A tyrosine on a helix of the target, a nitroreductase domain-containing protein from Lactobacillus, offered a binder both an aromatic face and a hydrogen-bonding hydroxyl. Nearby lay an alanine-rich helical surface and loops with accessible backbone.

Target sequence: MKFTKLLKSRKSIRTYTGKPADKKQVKKIIEAAELAPVACGLYENYQLTIINDPKLLKEIDQEAAMIFGDLESHPLYGVPTLILVSAKKQDEMAYASAGIIAHNMVLAAENKGLGACYLFGAAAALAAHPETVMKLDLPAGFMPVCGVGIGETEEELTIRDQKLDRIGINEI

Starting minibinder, 80 residues: MSKKIKNAAKKLEKVLKKSGKVDIFEIFAAMQQLTVEVVDEVQELKAKGKGNSKKVKSLLKLMKKYAKKIRKLFKKKKKQ

Structure prediction before any mutation:
């Protein structure tokens, strides 16, 4: 897909069929994440965790719903694959770098015709559930800071009429 | 409780006591910094065969306390 068409087609998909991304699709998404710039070039400060296990996904979804005070909600939107971005330091530079990594994964997924959504709140809520974090088997010092949900969707991934001129701009 | 955990808990307590606008990034950053130190210490104790120790149980109870505080904070903000 041409880059401009991808930017015009990208949207946060919140409806999924339940079919996860396959290994080839995940490989391409991970390659896009690895090509993102990170603060000071310190890629060793980041880790990706790919979760396809429906039981663990349900656990994360329910725990996030509990933290946000709405047990009927589904903060993971039923994504069949979750890729968590973990950082060794949980500061502003790590959040900025992890956001860039995550958005590269969103673009790569949607370029392949998958649905994707950036997930901050649901990923950050894992901090309240240390026993679930320990199931991720992360290296010492690492915590999830955001993530991307991906999977098959019936929603159309076509060029959308999107609003522009919403960011303030001044020229010096 | 280690110095790292005490310092991270103090930081989270300060963030949770703010009465003005709640910054979701500030809350979760402080919570993540506390939880990473707790998880690291729990995992070290488990590696030493002390996974069922009183210290591990106390650390996990501390985390349940803060999870409850954060849940209550978000519950209040939904009414606004």
């Amino acid at each position: 897909m041409k880059f401009t068409k991808l930017l015009k087609s990208r949207k946060s998909i919140r409806t999924y069929t339940g079919k996860p991304a396959d290994k080839k699709q995940v490989k391409k998404i991970i390659e896009a994440a690895e090509l993102a710039p990170v603060a000071c070039g310190l890629y060793e400060n980041y880790q990706l965790t790919i979760i396809n296990d429906p039981k663990l996904l349900k656990e994360i979804d329910q725990e996030a719903a509990m933290i946000f005070g709405d047990l009927e909600s589904h903060p993971l939107y039923g994504v069949p694959t979750l890729i968590l971005v973990s950082a060794k330091k949980q500061d502003e530079m790590a959040y900025a770098s992890a956001g860039i990594i995550a958005h590269n994964m969103v673009l790569a997924a949607e370029n392949k015709g998958l649905g994707a959504c950036y997930l901050f709140g649901a990923a950050a809520a894992l901090a309240a559930h240390p026993e679930t974090v320990m199931k991720l088997d992360l290296p010492a010092g690492f915590m999830p800071v955001c993530g991307v949900g991906i999977g098959e969707t019936e929603e159309e991934l076509t060029i959308r009429d999107q609003k522009l001129d919403r960011i303030g701009i001044n020229e010096i | 409780m280690s110095k790292k955990i005490k310092n991270a808990a103090k930081k989270l307590e300060k963030v949770l006591k703010k009465s003005g606008k709640v910054d979701i990034f500030e809350i979760f950053a402080a919570m993540q910094q506390l939880t990473v130190e707790v998880v690291d210490e729990v995992q070290e104790l488990k590696a030493k065969g002390k996974g069922n120790s009183k210290k591990v149980k106390s650390l996990l109870k501390l985390m349940k306390k803060y999870a409850k505080k954060i849940r209550k904070l978000f519950k209040k903000k939904k009414k606004q």

All structures and effects on binding described here were computed rather than measured, and may be mistaken.

The binder's second helix ran across the site, setting F28 against the target's F68, A124 and A125, and Q32 against that tyrosine, Y95. Its third helix stretched from the target's P130 and E131 to the segment from M66 to D70.

Round 1 introduced F25→Y + V36→N + D40→H in the second helix and ranked worse than the start. Y25 added contact with target Y95, and N36 hydrogen-bonded to the backbone of target G141 but left F142. H40 gave up the aspartate's contacts with target A140 and G141. Those losses may have outweighed the gains, though no mutation was isolated.

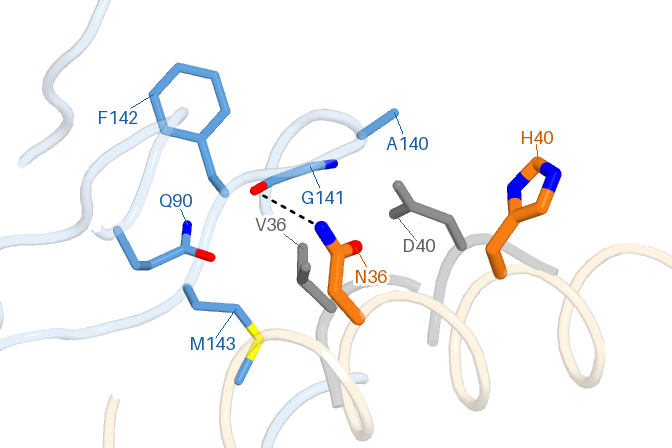
V36→N and D40→H beside target A140 to M143, with old side chains gray, new ones orange and target residues blue. Only one of the repeated predictions is pictured each time, with dashes for its possible hydrogen bonds; some don't hold up in repeat predictions, and the text doesn't count them.

In round 2, L60→V ranked worse. On the third helix, leucine had spanned target P130 and E131, whereas the shorter valine reached only E131. Covering the proline's nonpolar ring probably required the extra length.

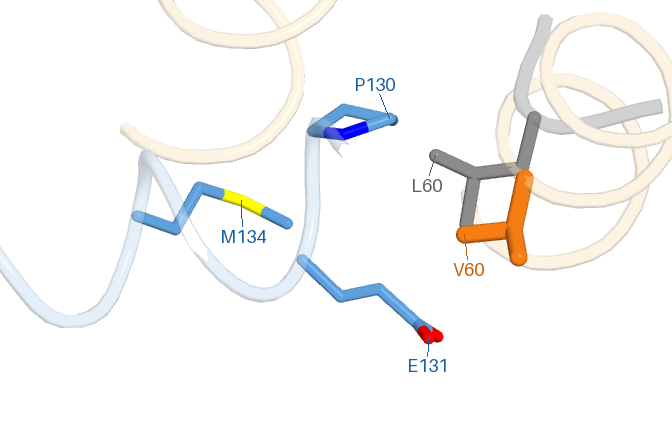
L60→V with target P130, E131 and M134.

I70→K, in round 3, ranked far worse. This third-helix isoleucine had only grazed target I67, and lysine just brushed A124. The binder's F28, however, lost target F68 and A125, suggesting that a charge here disturbed the neighboring hydrophobic packing.

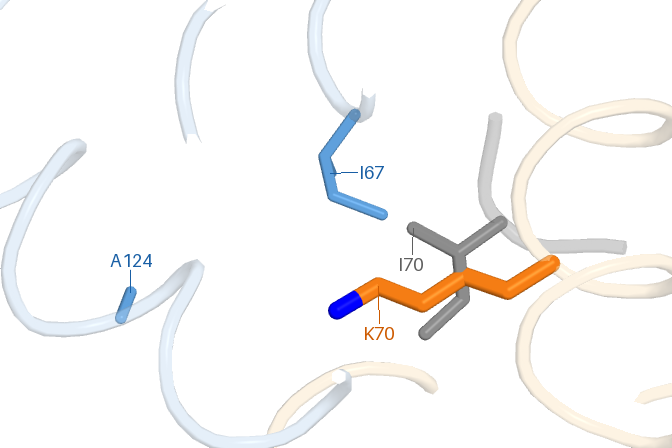
I70→K with target I67 and A124.

Round 4 brought A29→K, and the design ranked better. Alanine, on the second helix, had contacted only target Y95. Lysine still lay against that residue, and also reached target Q90 and formed a salt bridge with E92. A long chain ending in a positive charge appeared to suit this acidic edge, and the variant became the current lead.

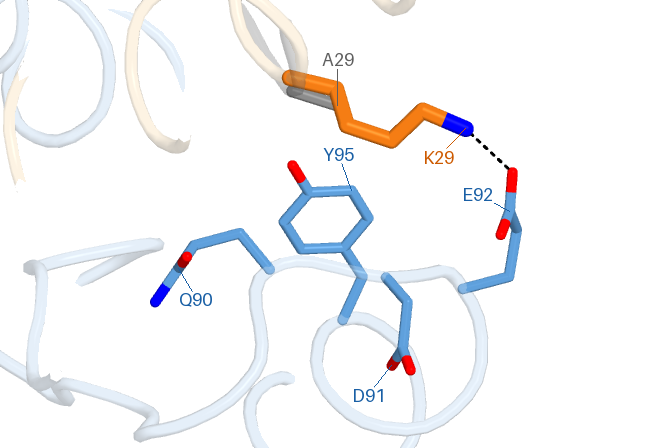
A29→K with target Q90, D91, E92 and Y95.

With K46→R, round 5 ranked about level with the current lead and was not kept. Arginine, on the second helix, rested against target M134, which lysine had scarcely met, but the fuller contact brought no evident benefit.

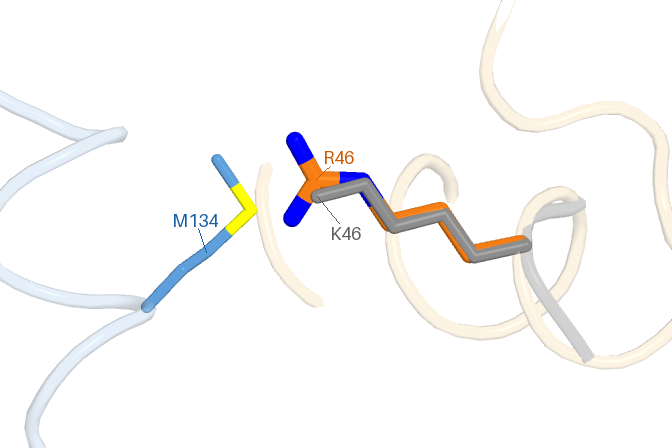
K46→R with target M134.

Round 6 combined M63→I + K75→I + K78→R on the third helix and ranked better. I63 kept target P130 and added A128, I75 stayed against target G69, and R78 preserved the salt bridge to target D70 while also packing against it. Elsewhere, binder F25 gained target Y95 and binder F28 gained target I67. A snugger fit may explain the result, though the credit could not be divided. All three mutations joined K29 in the current lead.

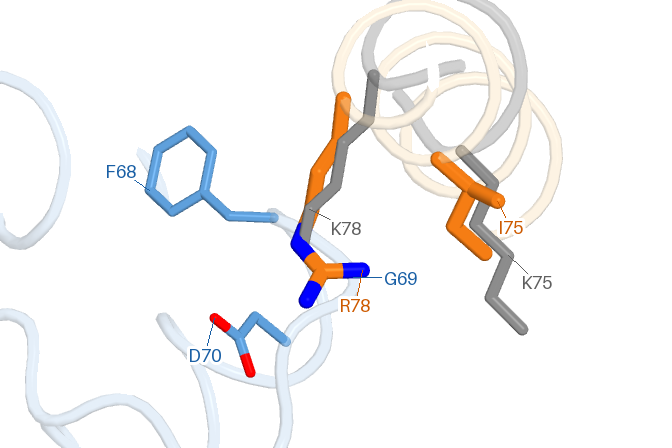
K78→R and K75→I with target F68, G69 and D70.

Q32→N left the ranking essentially unchanged in round 7. In the middle of the second helix, the shorter amide retained the hydrogen bonds to target Y95 and the P144 backbone, while exchanging packing against Y95 and V145 for M143. The current lead kept glutamine.

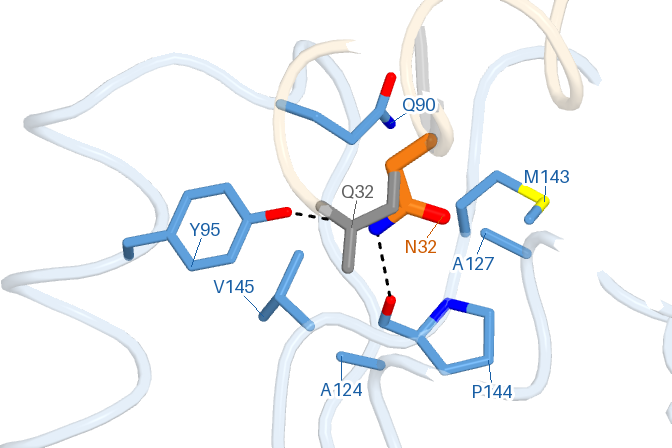
Q32→N with target Y95, M143, P144 and V145.

Round 8 made Q32→M, which ranked worse. Methionine touched target Q90, A127 and M143, just as asparagine had, but formed neither hydrogen bond. The comparison suggested that the amide mattered more than side-chain length.

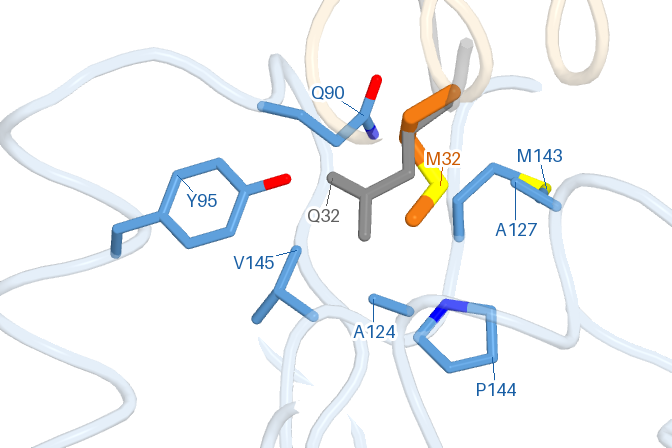
Q32→M with target Q90, Y95, A127, M143 and P144.

In round 9, Q43→K ranked about the same as the current lead. Lysine maintained the second helix's contact with target M134 and added a hydrogen bond to the L138 backbone, perhaps worth little in competition with water. It was not carried forward.

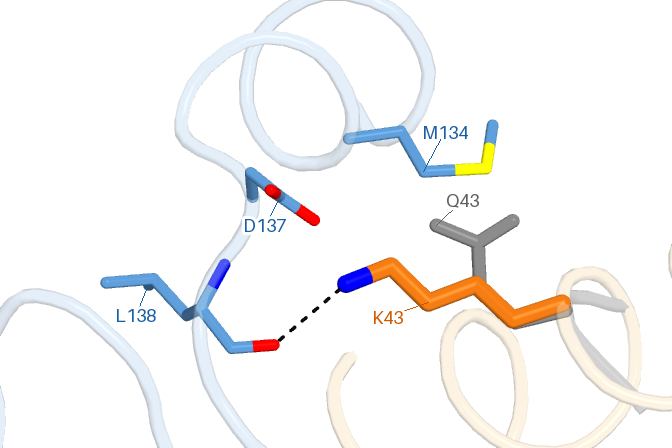
Q43→K with target M134, D137 and L138.

I5→V + I24→V + Q32→M ranked worse in round 10. Position 5, on the first helix, had no lasting contact with the target before or after. The smaller V24 lost target F120, and M32 again lacked the amide's hydrogen bonds. Since methionine alone had been unfavorable, the valines' share remained uncertain.

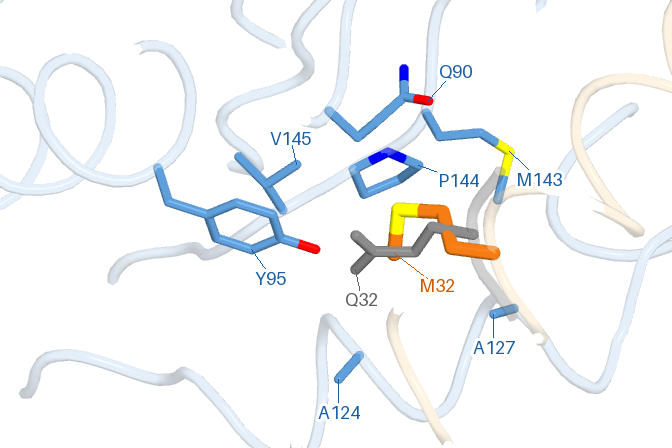
Q32→M with target Y95, A127, P144 and V145.

Round 11, N7→D + Q32→M + Q43→K, also ranked worse. Position 7, on the first helix, stayed clear of the target, and K43 again bonded to the backbone of target L138. The missing hydrogen bonds at binder position 32 were the likeliest cause.

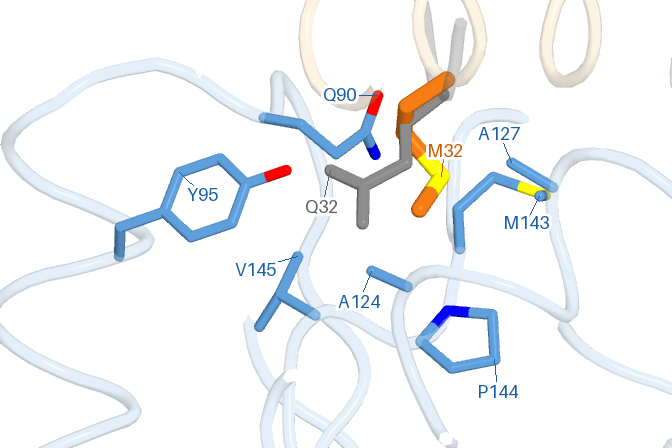
Q32→M with target Q90, Y95, M143 and P144.

For M31→V + F74→W + R78→T, in round 12, the ranking was far worse. V31, on the second helix, held target A127 but lost A128. On the third, W74 gained a hydrogen bond to the backbone of target F68 but left I67, and the short, neutral T78 abandoned the salt bridge to target D70. Lost packing and lost charge pairing could both have contributed.

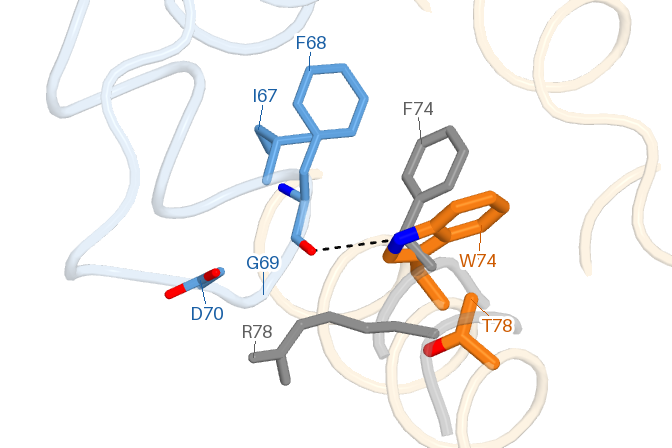
F74→W and R78→T with target I67, F68, G69 and D70.

Round 13 tested V36→A, with no appreciable change in rank. Alanine kept target M143 but no longer reached G141 or F142, so those second-helix contacts seemed dispensable. Valine stayed in the current lead.

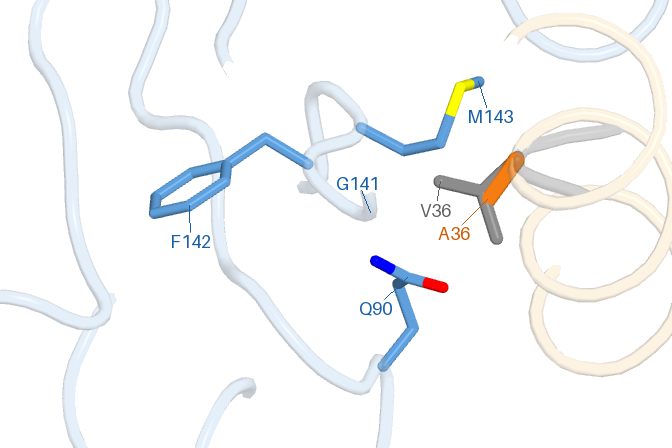
V36→A with target Q90, G141, F142 and M143.

In round 14, K29→Q + T35→V + R71→I ranked far worse. Q29 hydrogen-bonded to the backbone of target Q90 but lost the E92 salt bridge. V35, shaped like threonine but without its hydroxyl, lost the bond to the backbone of target A127 and the contact with P130. I71 still lay against target M66 and I67. The polar losses on the second helix were plausible causes, though neither was tested alone.

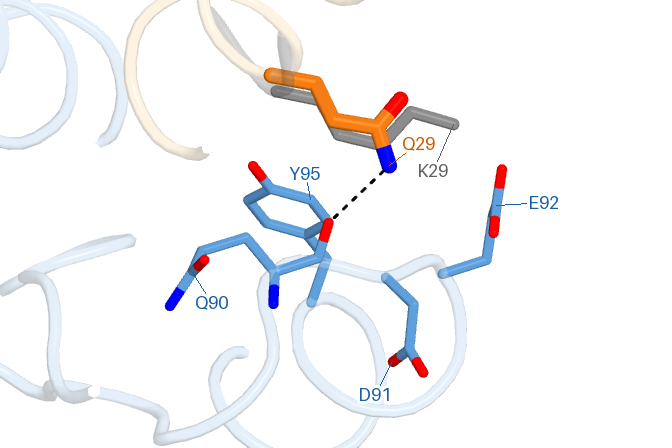
K29→Q with target Q90, D91, E92 and Y95.

I70→F ranked worse in round 15. The larger ring reached target I67 and A128, but binder F28 lost target I67, F68 and A125. As with lysine, replacing this isoleucine seemed to unsettle F28, at a cost that new contacts did not repay.

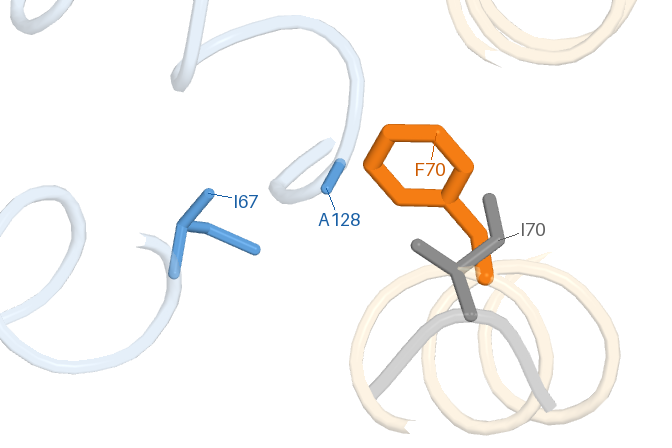
I70→F with target I67 and A128, the old binder superimposed on the new pose.

The best design overall was that of round 6, carrying A29→K + M63→I + K75→I + K78→R. It ranked better than the start, and its interface was predicted with confidence.

Final sequence: MSKKIKNAAKKLEKVLKKSGKVDIFEIFKAMQQLTVEVVDEVQELKAKGKGNSKKVKSLLKLIKKYAKKIRKLFIKKRKQ

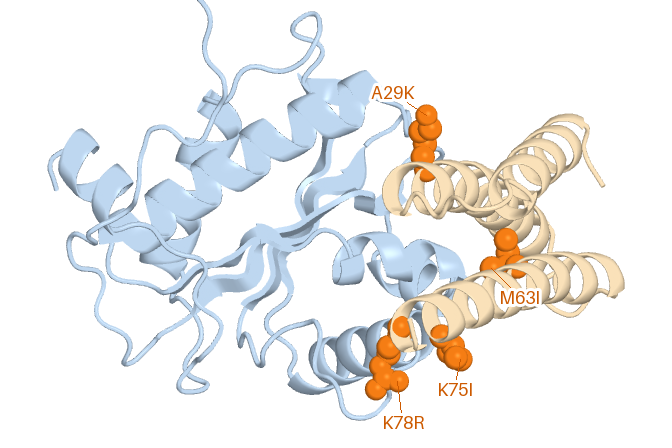
The final complex, with the target pale blue, the binder pale orange and side chains that differ from the start as orange spheres.

Against this target, the predictions favored hydrophobic packing combined with well-placed polar groups. Binder F28, M31, I63 and F74 covered the nonpolar surface around target I67, F68 and A124 to P130, and binder position 60 preferred leucine's reach to valine's. Position 32 called for an amide, glutamine or asparagine, to bond with target Y95 and the P144 backbone, and position 29 favored lysine facing target E92. Combined mutations gave less direct support for a hydroxyl at binder position 35 and a positive charge at 78, opposite target D70. Binder positions 36, 43 and 46 tolerated the single mutations tried. The predictions argued against removing the amide at 32, shortening L60, or placing charge or aromatic bulk at 70, where isoleucine hardly met the target yet appeared to keep F28 in place.